Q: How does a binder grip a surface where an exposed tryptophan, prolines and small hydrophobic side chains sit among charged groups and open backbone? That is the problem at this site on thioredoxin from Sphingomonas.

The target is: MTDLRDDEDFAALLAAAGDVPVVIDFWAPWCVPCKTMTPLAEALAADFAESTHFVKVDIDAAPELAARFGVRGVPTFLRLENGSETARLTGLTTRTRLAALFEGDAA

The starting nanobody is: QVQLQESGGGLVQAGGSLRLSCAASGRGGSLKSIGWFRKAPGKEREFVAAISLYDGRIYYADSVKGRFAFSRDNAKNTVYLQMNSLKPEDTAVYYCVALFVRERTEYYYMFQLYWGQGTQVTVSS

A: It has to cover the nonpolar parts without stranding polar groups. All the structures and binding effects here are computed, and none has been tested experimentally. Numbering is sequential along each chain, not by an antibody scheme. Every swap is in the binder, and each variant is compared with the parent, the best design so far, which changes only when a variant beats it.

Q: I'm worried M110->E + L113->N might wreck binding. Should I be?

A: No, predicted binding stays about the same. In CDR3, E110 only grazes target R72, where methionine rested, and N113 keeps target P63 but loses A67. Both polar swaps seem tolerated, though neither is kept.

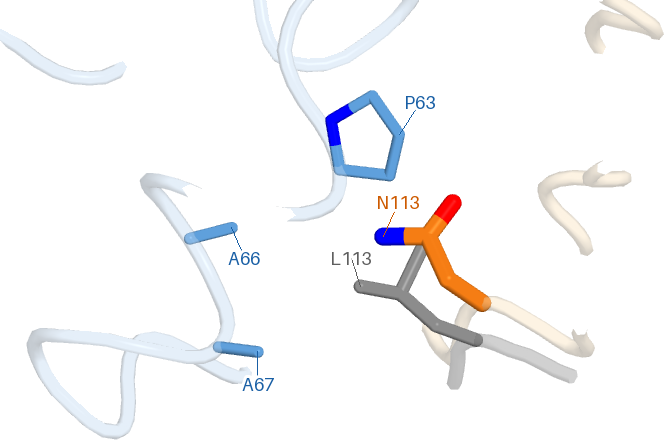
L113->N near target P63, A66 and A67, with the old side chain gray, the new one orange and target residues blue. Dashes in these pictures mark polar contacts in a single prediction; the text goes by what most predictions agree on, which may be fewer bonds.

Q: Can you tell me whether S33->W + S52->T damages the interface?

A: Yes, binding is expected to suffer. In CDR1, W33 trades serine's hydrogen bond to target D60 for one to that residue's backbone and reaches target P63. T52 in CDR2 also settles against D60. Binder V97 and Y60 lose contacts, so the added bulk may shift the fit, but neither swap can be blamed alone.

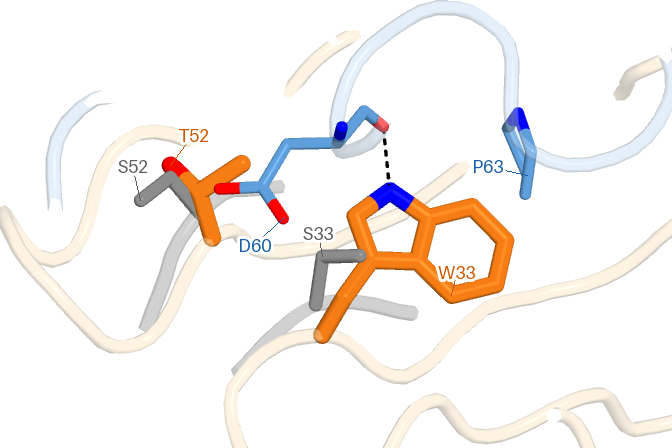
S33->W + S52->T beside target D60 and P63.

Q: Is binding better after M110->E alone, or not?

A: Not better; it is modelled as unchanged. Glutamate might seem a natural partner for target R72, yet it forms no salt bridge and merely brushes R72 and G73. Methionine's closer contact appears dispensable.

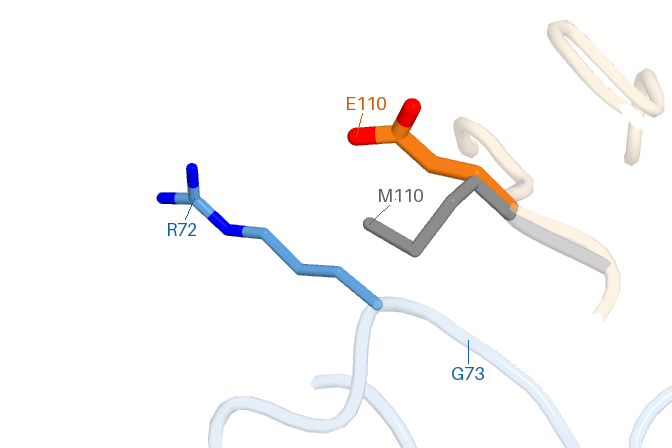
M110->E beside target R72 and G73.

Q: True or false: relative to the parent, K32->R + L113->F would favor binding.

A: True, by prediction, and this becomes the parent. R32 in CDR1 lies against target W30, as lysine did. F113 keeps target P63 and exchanges A67 for I59, a nonpolar patch that plausibly suits a ring. Binder R57 also gains a salt bridge to target D58. The credit belongs to the pair.

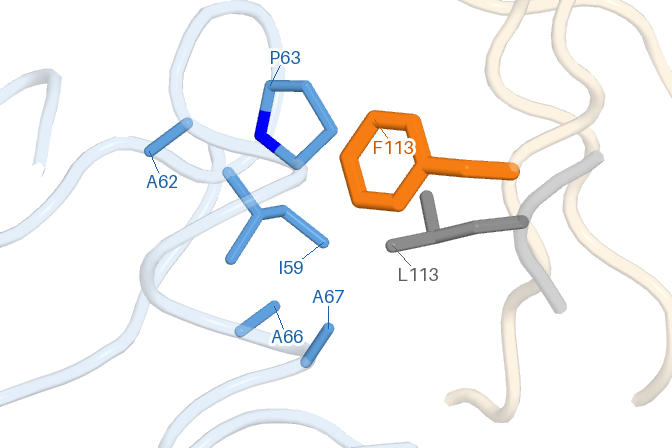
L113->F among target I59, P63, A66 and A67.

Q: Would the Y108->G variant be preferred over the parent?

A: No, the parent is predicted to bind better. Y108 in CDR3 only skims target P33, V74, P75 and G91, so little direct contact is lost. Glycine may loosen the loop, and farther away, binder S33 and R57 lose their polar links to target D60 and D58.

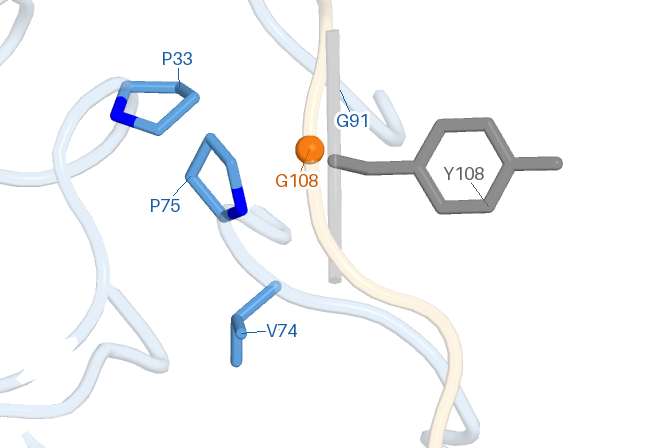
Y108->G near target P33, V74, P75 and G91.

Q: Should I worry that L99->Y + F113->M might wreck binding?

A: Yes, binding is predicted to worsen greatly. L99 in CDR3 spans target W30 and I59. Tyrosine leaves W30 and hydrogen-bonds to the backbone of target P63, while M113 gives up target I59 and P63 for A67. The larger residue may displace its neighbor, though this variant can't separate the swaps.

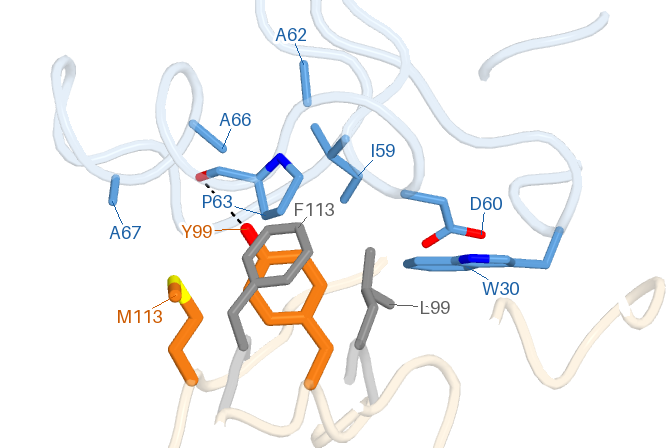
L99->Y + F113->M among target W30, I59, P63 and A67.

Q: Does S33->R + R104->E damage the interface?

A: No, it is expected to benefit binding, and both swaps carry forward. Like serine, R33 touches target D60 and bonds to its backbone. Position 104 in CDR3 has no lasting contact before or after. Binder Y54 gains a hydrogen bond to target K35, and binder L99 reaches D60. A positive charge may suit this acidic neighborhood, but neither swap is isolated.

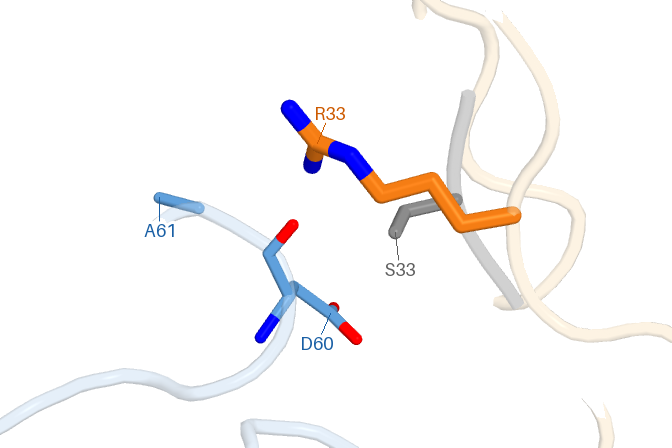
S33->R beside target D60 and A61.

Q: Is binding better after Y108->M, or not?

A: Not better; the prediction is about level. Methionine rests on target T90 and G91, replacing tyrosine's glancing contacts. Given the glycine result, this position may need a substantial side chain, though not necessarily a ring.

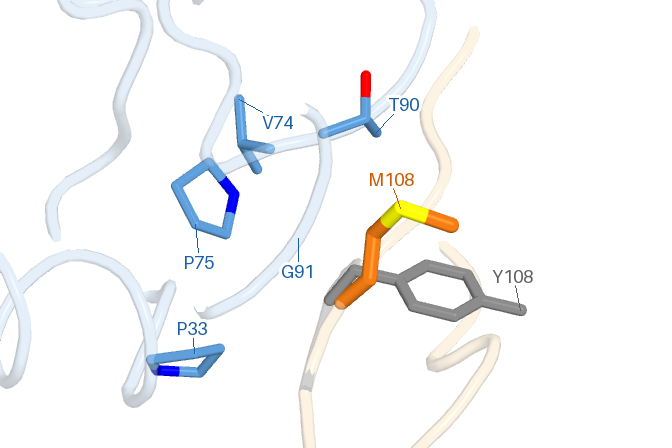
Y108->M near target P33, V74, T90 and G91.

Q: True or false: R33->I + F113->L would favor binding.

A: False; it is predicted to disfavor binding. I33 still touches target D60, but its hydrocarbon side chain cannot make arginine's hydrogen bond. L113 holds target P63 and loses I59. Either loss could matter.

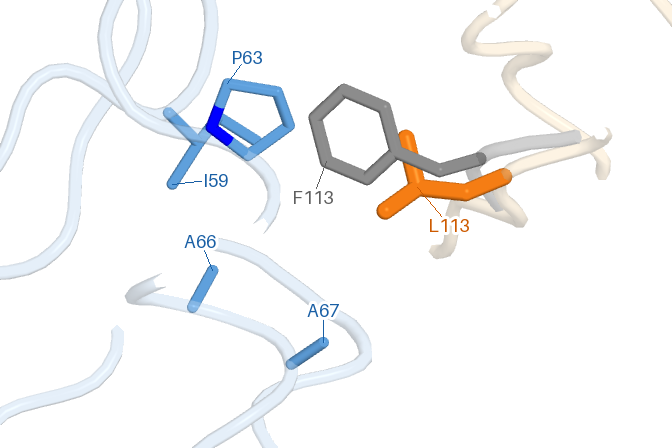
F113->L near target I59, P63, A66 and A67.

Q: Would Y54->A + Y107->S be preferred for engaging the target?

A: No, modelled binding is better for the parent. In CDR2, alanine gives up tyrosine's cover of target P29 and W30 and its bond to K35. In CDR3, S107 retains the backbone pairing with target L92 and adds a hydrogen bond, but loses the ring's packing there. Lost nonpolar contact at either position may be responsible.

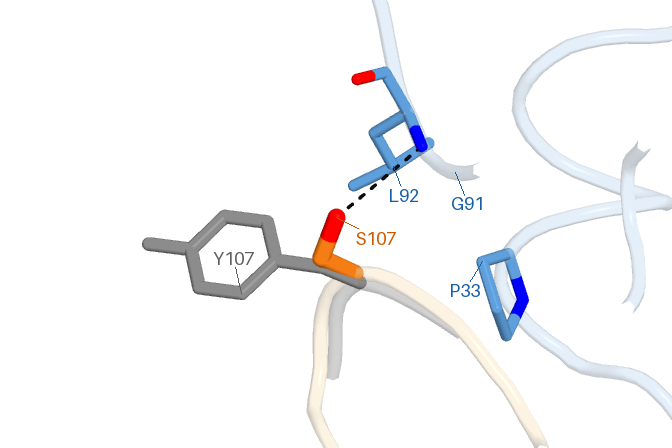
Y107->S near target P33, G91 and L92.

Q: I'm worried about L99->G. Should I be?

A: Yes, binding is predicted to weaken. Leucine touches target W30, I59 and D60, whereas glycine holds none of them. That probably leaves a gap in the hydrophobic contact.

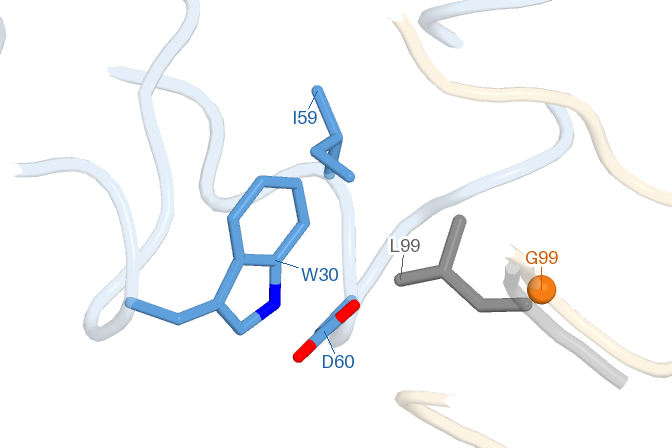
L99->G beside target W30, I59 and D60.

Q: Could you tell me whether F113->W damages the interface?

A: No, binding is expected to hold. Tryptophan keeps target P63, touches D60 and replaces packing against I59 with a hydrogen bond to its backbone. Binder L99 meanwhile slips off target W30. Gains and losses may cancel, and F113 stays.

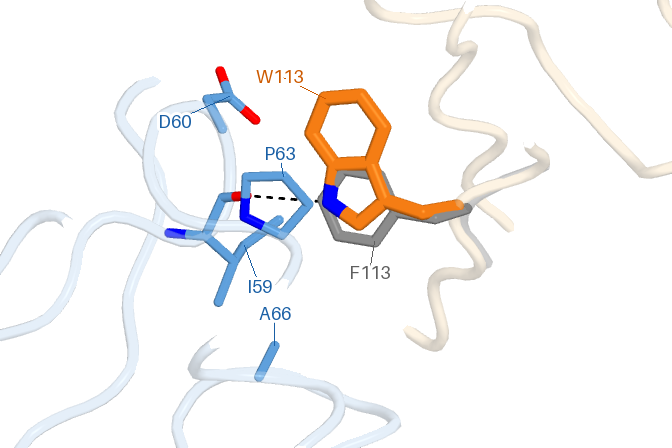
F113->W among target I59, D60, P63 and A66.

Q: Does Y54->F make binding better, or not?

A: Not better; computed binding is essentially unchanged. The ring still covers target P29 and W30, and removing the hydroxyl costs only the bond to target K35. That bond seems to contribute little, as is common where water competes.

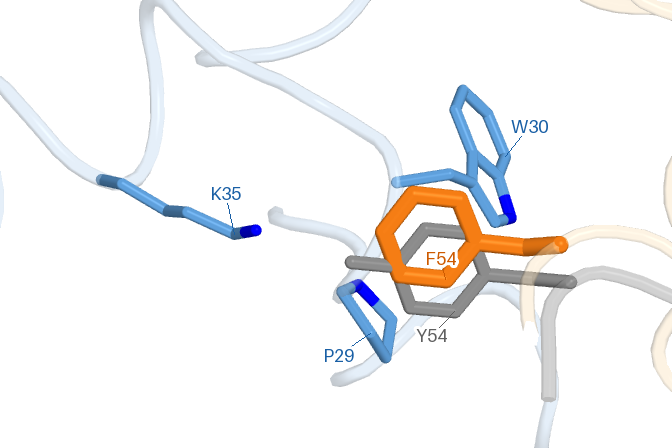
Y54->F beside target P29, W30 and K35.

Q: True or false: Y54->S would favor binding over the parent.

A: False; predicted binding declines. Serine still touches target W30 but loses P29 and the K35 bond. Since phenylalanine manages without that bond, the missing ring is the likelier cause.

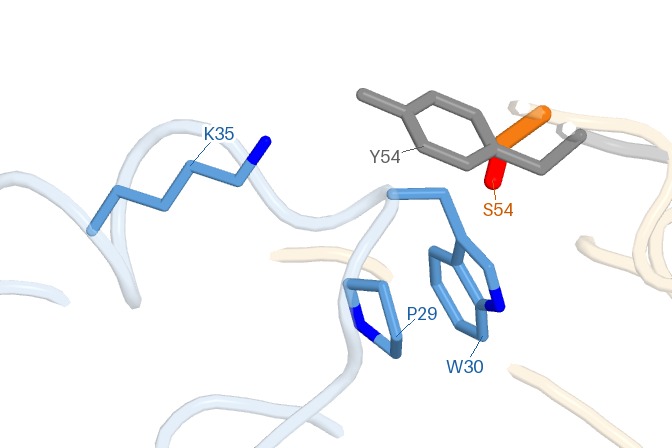
Y54->S beside target P29, W30 and K35.

Q: Would L99->Y on its own be preferred over the parent?

A: No, the parent is predicted to bind far better. Tyrosine gains hydrogen bonds to target W30 and D60 but loses leucine's contact with I59, and binder W115 comes off target P63. With glycine also unfavorable, the space seems suited to a medium-sized nonpolar side chain.

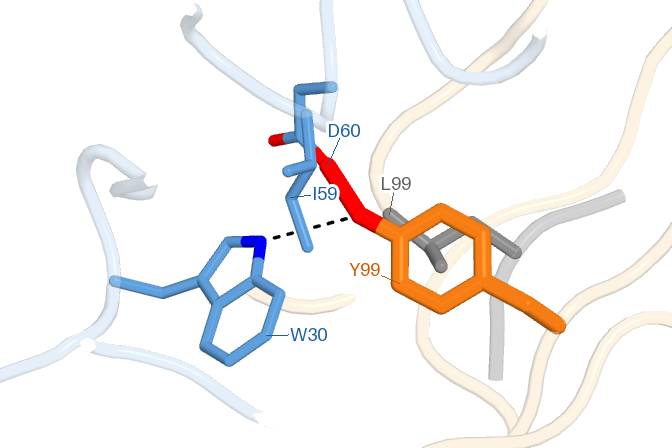
L99->Y beside target W30, I59 and D60.

Q: Should I be worried that T105->M might spoil binding?

A: No, it is predicted to leave binding alone. T105 in CDR3 scarcely reaches target P33, and methionine finds no lasting partner, so the position looks peripheral.

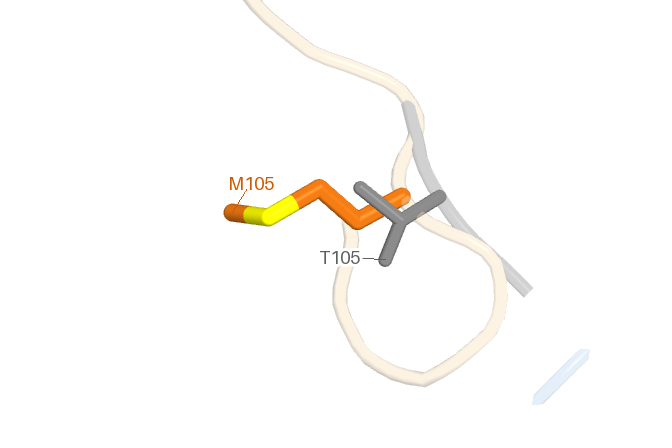
T105->M, with no target residue close enough to be drawn.

Q: And does T105->M + M110->Q harm the interface?

A: No, modelled binding holds. M105 again stays clear of the target, and Q110 has only a light touch on target R72 and G73. As with glutamate, giving up methionine's packing there seems to cost little.

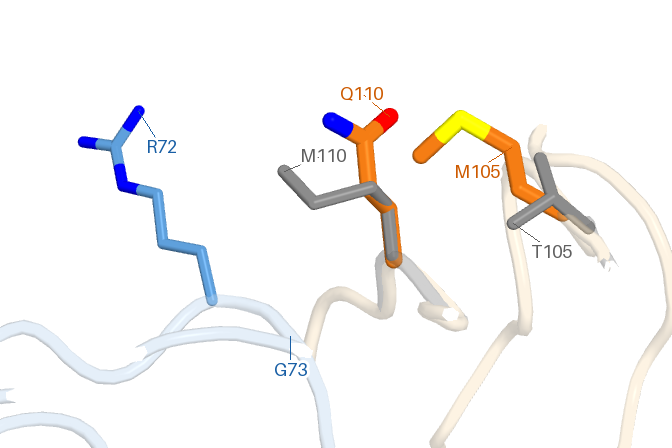
T105->M + M110->Q with target R72 and G73.

Q: Is binding better after V101->I + Y109->W, or not?

A: Not better; it is predicted to be worse. Both CDR3 positions keep their contacts: I101 with target W30, and W109 with target W30, C31, P33 and the V74 backbone. W109 even adds target V32. The contacts don't explain the decline or single out either swap.

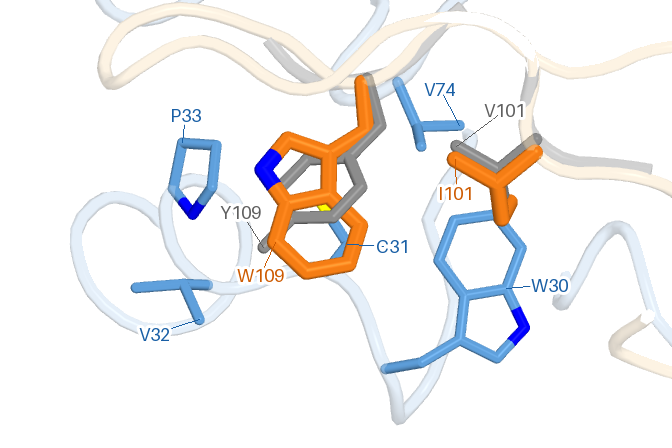
V101->I + Y109->W among target W30, C31, V32, P33 and V74.

Q: True or false: relative to the parent, R32->Y would favor binding.

A: True in the predictions, so it is kept. Both side chains lie against target W30, but an aromatic ring may match the indole better. Binder Y54 also moves its hydrogen bond from target K35 to D60, and binder Y108 gains target V74 while a few other contacts lapse, so the benefit may be partly indirect.

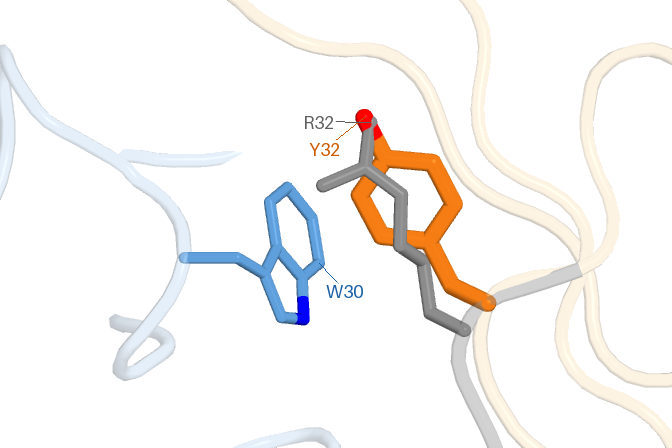
R32->Y beside target W30.

Q: Which design comes out best overall?

A: That variant, carrying K32->Y + S33->R + R104->E + L113->F relative to the start. It is predicted to bind far better than the starting nanobody, and its interface is modelled with confidence.

Its sequence is: QVQLQESGGGLVQAGGSLRLSCAASGRGGSLYRIGWFRKAPGKEREFVAAISLYDGRIYYADSVKGRFAFSRDNAKNTVYLQMNSLKPEDTAVYYCVALFVREETEYYYMFQFYWGQGTQVTVSS

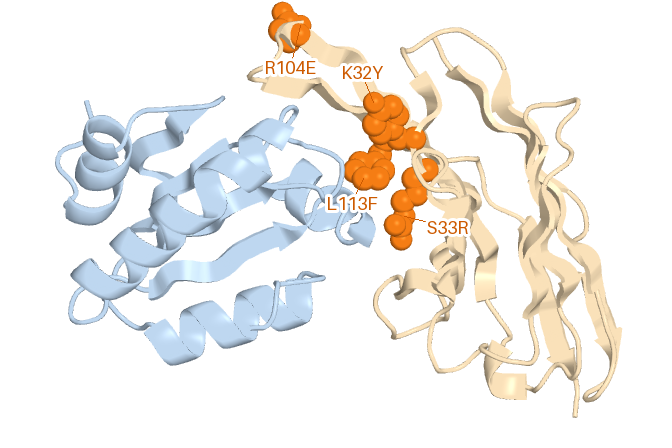
The whole final complex, with the target pale blue, the binder pale orange and side chains that differ from the start as orange spheres.

Q: So what does this target want from a binder?

A: The predictions favor nonpolar cover for target W30, supplied by binder Y32, Y54, V101 and Y109. Tyrosine beats arginine at 32, and at 54 the ring seems to matter more than the hydroxyl. Around target I59 and P63, they favor leucine at binder 99 and accept phenylalanine or tryptophan at 113.

Binder Y107, Y109 and F111 pair backbone to backbone with target L92, V74 and R72, and binder R45 forms a salt bridge with target E64, although no variant probes F111 or R45. Binder R33 bonds to the backbone of target D60, with its predicted benefit seen only alongside E104.

Binder positions 105 and 110 tolerate the swaps tried, and 108 takes tyrosine or methionine. The predictions argue against glycine at 99 or 108, a small residue at 54 and, most strongly, tyrosine at 99, whose extra hydrogen bonds don't appear to repay the disturbed packing.